Biochemist: The target is a DUF488 domain-containing protein from Pseudomonadota: MKTSYFAKYKNGDGAISIATYPPRYLRGKIVSYPPLAPQFNFRIPYDEYVVKYQEQLSKLDPQKVWDDLHQLANGAEPVLLCYEAPPFDKVNFCHRFMAAEWLEKELGAKIIEWTPNTYQYKDWK

The starting antibody Fv, with heavy (HC) and light (LC) chains each numbered sequentially, is: VH: EVQLVQSGAEVKKPGESLKISCKGSGYTSDVYRMHWVRQAPGQRLEWMGSIVAQDGEPAYNQKFKDRFVFSLDTSVSTAYLQISSLKAEDTAVYYCARQRHAALEYWGQGTTVTVSS VL: DIQMTQSPSSVSASVGDRVTITCSASQGIGNDLNWYQQKPGKAPKLLIYHAKKLASGVPSRFSGSGSGTDFTLTISSLQPEDFATYYCQYYYLYYSTFGGGTKLEIK

Here is the predicted structure of the unmutated complex.
């Protein structure tokens, strides 16, 4: 499983949107997974966002989420997509990394950002 | 149902090597990080490290980074622990375990290793 | 490195007793703490994960409490099958450490 953002990941194989509102040009073309999209007012500061998103994730079964994402990817490797492009900080951040870290912690998975040059979300912390 | 079946007990002499296998079944996913845990007689559980199935990358407890090698063969769903240059203090039960919810939910039955002259 | 200290190292109790076992971390670990039961000659069995959450099939007489540095496993009414050694475990990403264990014996 990998993460990326809409403007970068153009092939569509295994693409799954976890944004609340995917881009218009992908409407009807991209599969969404709403349980990993923010279920709260996401226009809030980073520290509040982290707390609310972690609370949302704590209500989910990580194994069920993993299995659902693989089913949606239909034989391809799942690639979780949202909007934000690097560089990241407390102003420019994305929940895709929080979801990835949660799956790594819970299941022991290894999840990396898809790019021609590998970029690890842990590098900006 | 997830099951972990380990290879049988081994009796070895100091300086020899061994390789323990841990075969998984229960086809829900191949995400798994396989953990290795040691327990010497009458002692606590010791986390030895883990190996991730996606790329076979090991993470070792620093205590076990020298003579202990983790590997995977994903084609047969089997993890391996290799111990070289065996010492008497390597006498222990060795467990493989798989995680769920950041906890070791699934355990092998253990492999008893005895190292004696 | 984070060290996990369990107390007591052993406890002697009777069927029906309430038993508490403690685990302390050398620094804050949030709720990244698990509890295991191990009987002689058997693999450990997960009881509690995320400090407080009961694992599947574990009787409700087991409960976990605490966060940060101090954690407690409670058995509300001890049963004959509960005599075992209990371990706490810190687990975070690729790293883990077990406590020294607490042996629960019949009185």
């Amino acid at each position: 499983m990998k993460t990326s953002y809409f403007a970068k990941y153009k092939n569509g194989d295994g693409a799954i949107s976890i944004a609340t509102y995917p881009p218009r040009y992908l409407r009807g073309k991209i599969v969404s997974y709403p349980p990993l999209a923010p279920q709260f007012n996401f226009r809030i500061p980073y520290d509040e966002y982290v707390v609310k998103y972690q609370e949302q994730l704590s209500k989910l079964d990580p194994q069920k989420v993993w299995d659902d994402l693989h089913q949606l990817a239909n034989g391809a490797e799942p690639v979780l997509l949202c909007y934000e492009a690097p560089p990241f900080d407390k102003v420019n951040f994305c929940h895709r990394f929080m979801a990835a870290e949660w799956l790594e912690k819970e299941l022991g998975a290894k999840i990396i950002e898809w790019t021609p040059n590998t970029y690890q979300y842990k590098d900006w912390k | 149902e997830v099951q972990l079946v380990q290879s049988g007990a081994e009796v070895k002499k100091p300086g020899e090597s061994l390789k323990i296998s841990c075969k998984g079944s229960g086809y829900t996913s191949d995400v798994y990080r396989m953990h290795w845990v040691r327990q010497a007689p009458g002692q606590r559980l010791e986390w030895m490290g883990s190996i991730v199935a996606q790329d076979g990358e090991p993470a070792y407890n620093q205590k076990f980074k020298d003579r202990f090698v983790f590997s995977l063969d994903t084609s047969v769903s089997t993890a391996y622990l290799q111990i070289s240059s065996l010492k008497a203090e390597d006498t222990a039960v060795y467990y493989c375990a798989r995680q769920r919810h950041a906890a070791l939910e699934y355990w092998g039955q253990g492999t008893t290793v005895t190292v004696s002259s | 490195d984070i060290q996990m200290t369990q107390s007591p190292s052993s406890v002697s109790a009777s069927v029906g007793d309430r038993v508490t076992i403690t685990c302390s971390a050398s620094q804050g670990i949030g709720n990244d703490l698990n509890w295991y039961q191990q009987k002689p000659g058997k693999a450990p069995k997960l009881l509690i994960y995320h400090a407080k959450k009961l694992a599947s099939g574990v009787p409700s007489r087991f409960s976990g409490s605490g966060s940060g540095t101090d954690f407690t496993l409670t058995i509300s009414s001890l049963q004959p099958e509960d005599f075992a050694t209990y371990y706490c475990q810190y687990y975070y990403l690729y790293y883990s450490t077990f406590g020294g264990g607490t042996k629960l014996e019949i009185k």

Structural biologist: All structures and outcomes here are computed, with no measurements behind them.

Biochemist: What does HC V31K/R100N do?

Structural biologist: It is predicted to be tolerated, without advantage, so the starting design remains the baseline. In CDR-H1, HC V31 lies against target W66, L107 and A109, whereas lysine keeps only W66. In CDR-H3, HC N100 trades arginine's salt bridge with target D61 for hydrogen bonds to D61 and the Q63 backbone, plus packing against Q63 and L107. Gains and losses may cancel.

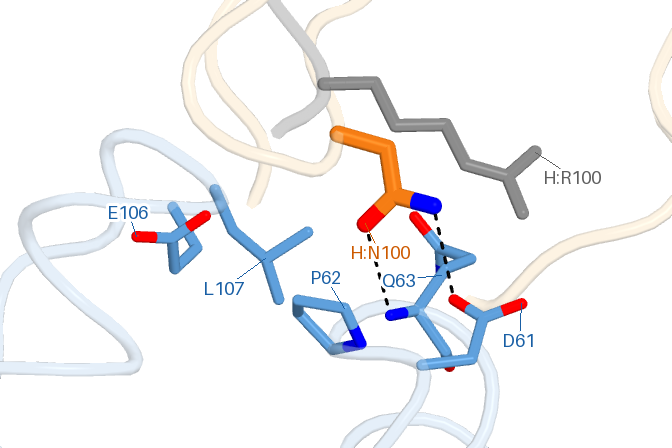
HC R100N near target D61, Q63 and L107, with the old side chain gray, the new one orange and target residues blue. Only one of the repeated predictions is pictured each time, with dashes for its possible hydrogen bonds; only those that persist from model to model count as bonds in the text.

Biochemist: And HC S29V with LC D32E?

Structural biologist: That variant ranks lower and is dropped. HC S29 only grazes the target, while LC D32, in CDR-L1, forms a salt bridge with target K105. Glutamate keeps the charge with a longer reach, but the variant cannot be placed reliably, leaving the cause unclear.

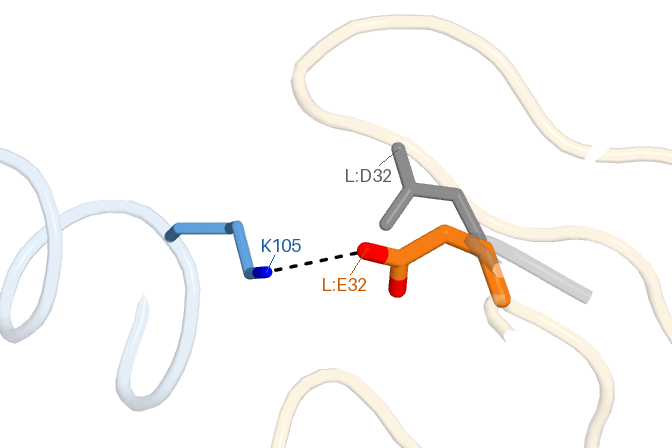
LC D32E beside target K105.

Biochemist: How does HC D55N with LC Y94K fare?

Structural biologist: It is far less likely to bind, by the model. HC D55, in CDR-H2, pairs with target K110, and neutral asparagine cannot keep that salt bridge. LC Y94, in CDR-L3, just brushes target E104. The missing charge is a plausible cause, though no dependable structure emerges to show it.

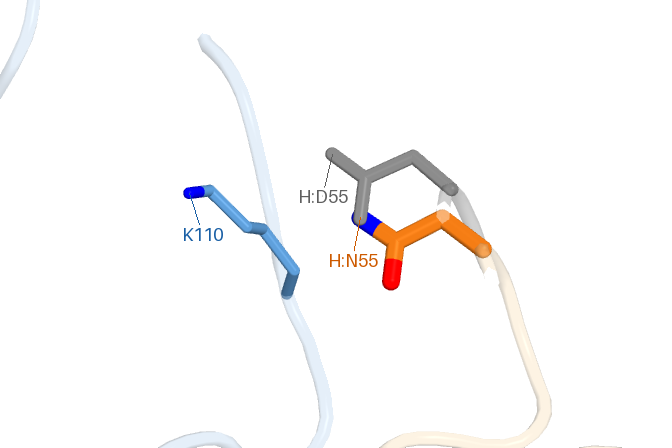
HC D55N beside target K110.

Biochemist: What about HC A102Q with LC Y94T?

Structural biologist: This ranks higher and becomes the baseline. HC A102 rests against target K105 and E106, with a backbone hydrogen bond to E106; glutamine instead packs and hydrogen-bonds with K105. LC T94 has no lasting target contact. The antibody also shifts, bringing HC Q54 onto target W66 and A109 and letting HC S29 bond to target Q63, while some other contacts go. Neither mutation can take sole credit.

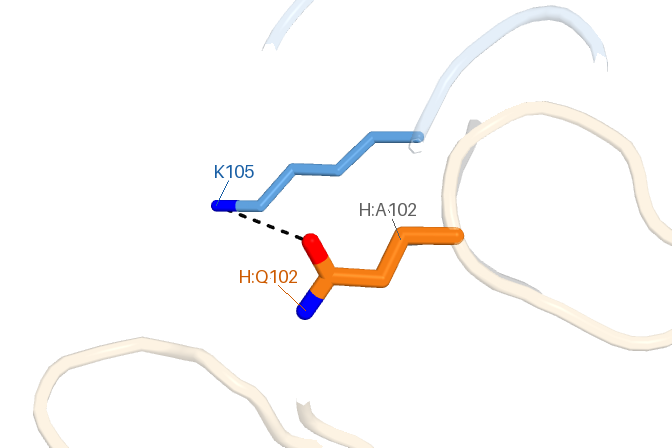
HC A102Q at target K105, with the old binder laid onto the new pose.

Biochemist: From there, what happens with HC R33L/D55N?

Structural biologist: The pair is predicted to be severely damaging, and the baseline stands. HC R33 leans on target G108, and HC D55 still pairs with target K110. The variant's placement is uncertain. Both variants containing HC D55N do badly, which suggests the acid matters, although each carries another mutation.

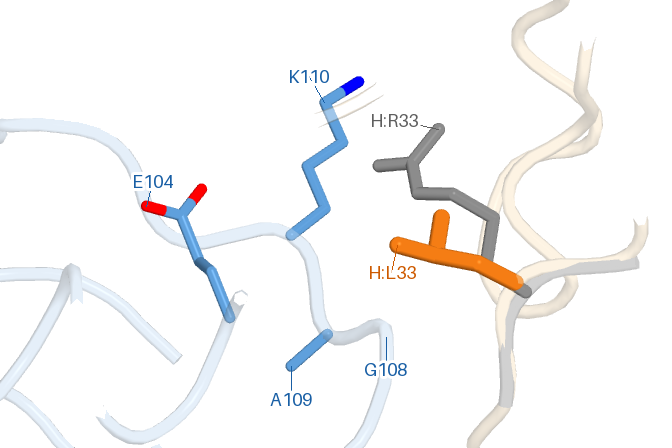
HC R33L near target G108 and K110, with the variant laid onto the earlier pose.

Biochemist: And HC Q102A with LC L93I?

Structural biologist: That is a better predicted binder, and it is carried forward. Restoring alanine gives up glutamine's hydrogen bonds to target K105 but recovers packing on E106. LC L93 has no stable contact in the previous baseline, whereas isoleucine sits against target E101, E104 and K105. Its branched shape may suit the hydrocarbon stretches of those charged side chains. LC H50 also regains a hydrogen bond to target E106, so the benefit could have several sources.

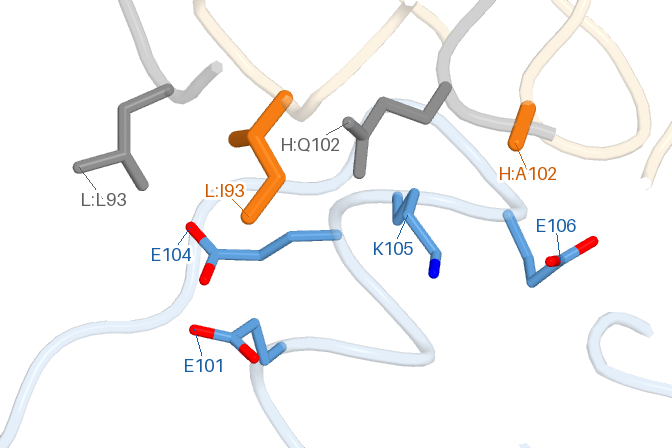
HC Q102A and LC L93I with target E101, E104, K105 and E106.

Biochemist: What comes of HC Y32D with LC D32E?

Structural biologist: It is expected to reduce affinity sharply and is set aside. HC Y32 skims target L107 and G108, and aspartate finds no steady partner. LC E32 retains the salt bridge to target K105 but loses the packing there, while LC Y92 and I93 lose contact with target E101. Both variants with LC D32E rank lower, so the shorter acid may fit better, but these contacts hardly explain so large a drop.

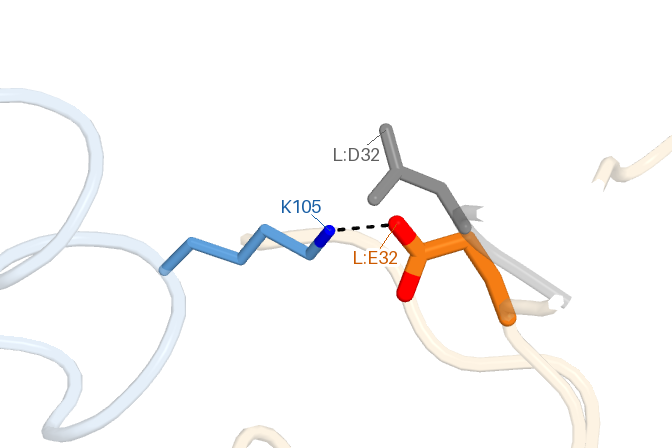
LC D32E next to target K105.

Biochemist: How about HC Q54Y with LC I93A?

Structural biologist: It ranks far lower, so neither mutation stays. HC Q54 lies against target A109 and K110 and hydrogen-bonds to the K110 backbone. Tyrosine may be too bulky there, and alanine at LC 93 is probably too short to cover the target helix as isoleucine does. Without a trustworthy pose, both are guesses.

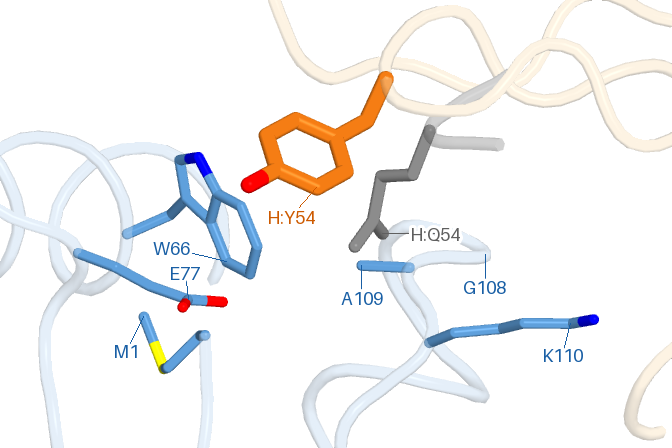
HC Q54Y near target W66, A109 and K110.

Biochemist: And HC Q54D/H101S?

Structural biologist: This is a much poorer predicted binder and is discarded. HC D54 still touches target K110 but loses the backbone hydrogen bond and the A109 contact, gaining no salt bridge. HC S101 keeps histidine's main-chain bond to target E106. That points tentatively to HC 54, where aspartate lacks glutamine's reach and its side-chain hydrogen-bond donor.

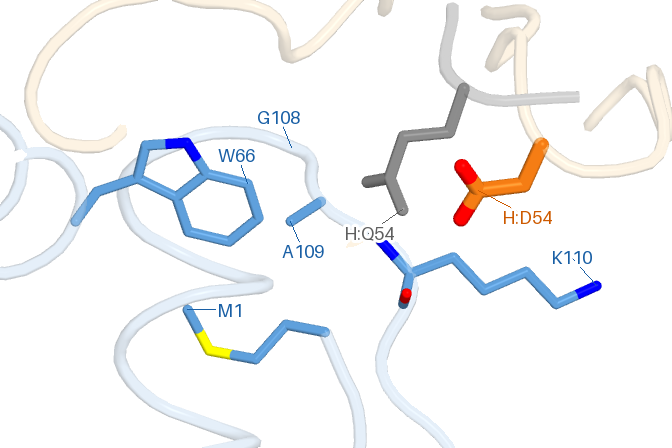
HC Q54D near target W66, A109 and K110.

Biochemist: What does HC V52R/R100K give?

Structural biologist: It is predicted to be advantageous and becomes the baseline. The local contacts do not explain why. HC R52 packs against target K110, as valine does, but brings like charges together, and HC E57 loses its salt bridge to that lysine. HC K100, like the arginine, hardly reaches target E106. The gain may lie in new hydrogen bonds to the target backbone: HC Y32 to L107, HC Q99 to G108, and LC K53 to S58.

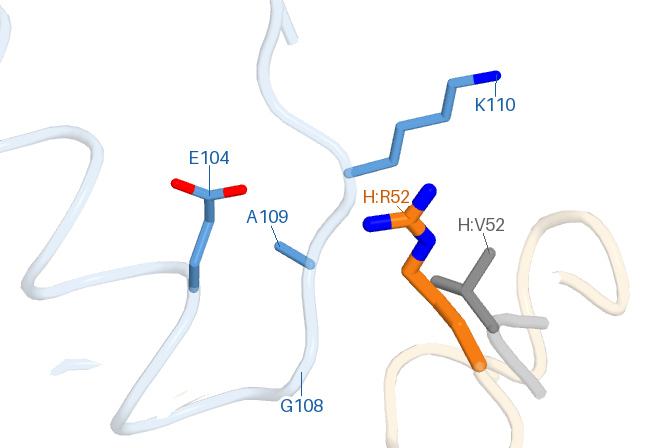
HC V52R with target E104, G108, A109 and K110.

Biochemist: What about LC D32W/H50K?

Structural biologist: By the model, binding becomes much less likely, so the baseline holds. Tryptophan removes the acid that pairs with target K105. In CDR-L2, lysine replaces the histidine that hydrogen-bonds to target E106. No convincing complex is predicted, but added bulk and a more positive surface near K105 could both hurt.

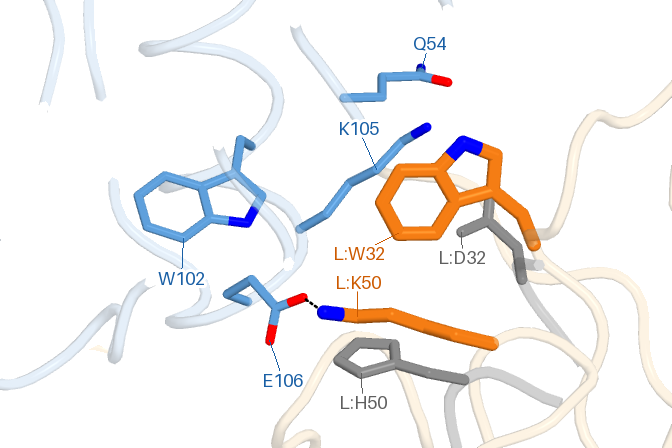
LC D32W/H50K with target W102, K105 and E106.

Biochemist: And HC H101R/L104M?

Structural biologist: It ranks about level and is not adopted. HC R101 keeps the main-chain bond to target E106 and adds a salt bridge to target D61, while HC Q99 loses its bond to target G108. Neither leucine nor methionine at HC 104 engages the target steadily. An extra salt bridge need not improve a design.

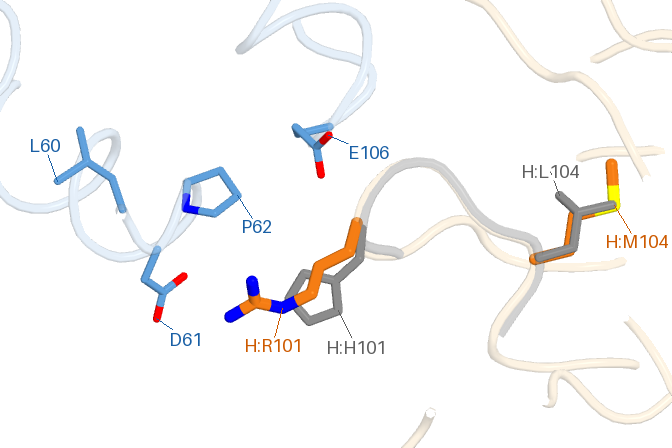
HC H101R/L104M near target D61, P62 and E106.

Biochemist: How does HC Y32R with LC I93P compare?

Structural biologist: A large reduction in affinity is expected, and the variant is dropped. HC Y32 bonds to target L107 through its backbone, which arginine could in principle also do. Proline may bend CDR-L3 and undo isoleucine's packing on target E101, E104 and K105, but the modelled arrangement is too uncertain to tell.

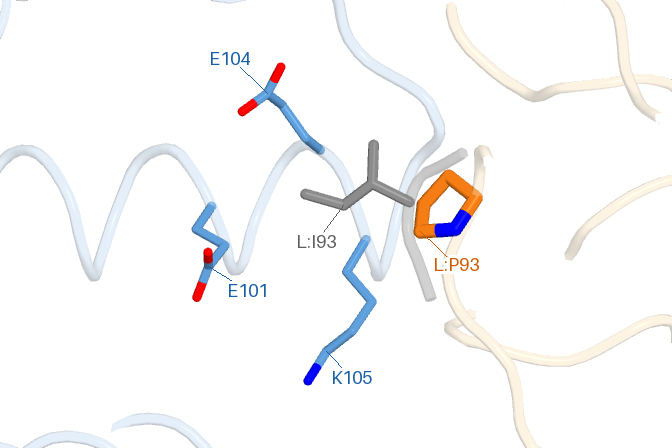
LC I93P by target E101, E104 and K105, with the variant laid onto the earlier pose.

Biochemist: And HC A102L with LC I93V?

Structural biologist: That ranks far lower and is not kept. HC A102 and LC I93 both pack against target K105. Leucine may crowd the site, although glutamine fits there in a shifted pose, so size alone is an incomplete explanation. Valine may cover less of the helix than isoleucine. There is no reliable pose to check either idea.

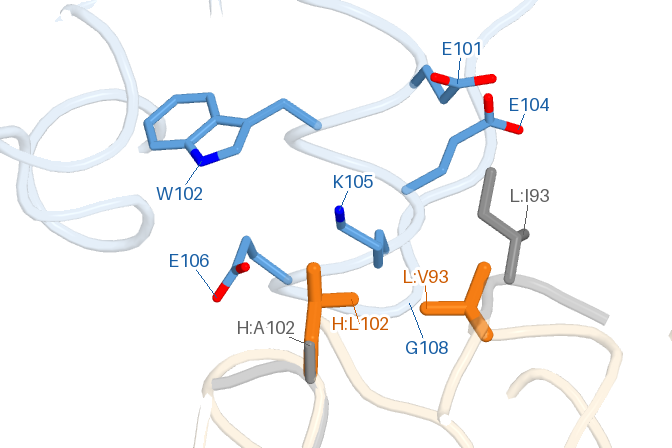
LC I93V and HC A102L near target E101, E104, K105 and E106, with the variant laid onto the earlier pose.

Biochemist: Which design is best overall?

Structural biologist: The one carrying HC V52R/R100K and LC L93I/Y94T. It ranks far higher than the start, and its interface is confidently predicted: VH: EVQLVQSGAEVKKPGESLKISCKGSGYTSDVYRMHWVRQAPGQRLEWMGSIRAQDGEPAYNQKFKDRFVFSLDTSVSTAYLQISSLKAEDTAVYYCARQKHAALEYWGQGTTVTVSS VL: DIQMTQSPSSVSASVGDRVTITCSASQGIGNDLNWYQQKPGKAPKLLIYHAKKLASGVPSRFSGSGSGTDFTLTISSLQPEDFATYYCQYYYITYSTFGGGTKLEIK

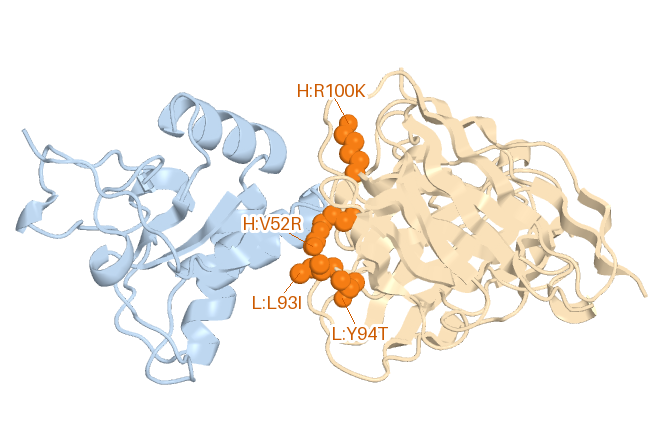
The final complex, with the target pale blue, the binder pale orange and side chains that differ from the start as orange spheres.

Biochemist: So what does this target want from a binder?

Structural biologist: The predictions favor gripping the helix end and loop from target E101 to K110. Along the helix, they prefer a short acid at LC 32 for target K105, a hydrogen-bonding histidine at LC 50 for target E106, and packing from LC Y91, Y92 and I93 beside a small HC A102.

Toward the loop, they favor an acid at HC 55 for target K110 and glutamine at HC 54 for its backbone. Hydrophobic HC V31 covers target W66, L107 and A109, while HC Y32, Q99 and H101 hydrogen-bond to the target's main chain. HC 101 uses its own backbone and keeps that bond with other side chains.

The predictions argue against removing either acid, lengthening LC D32, putting aspartate or tyrosine at HC 54, charging HC 32, or replacing LC I93 with something smaller or with proline. Because the mutations come in pairs, each single-position preference remains an inference.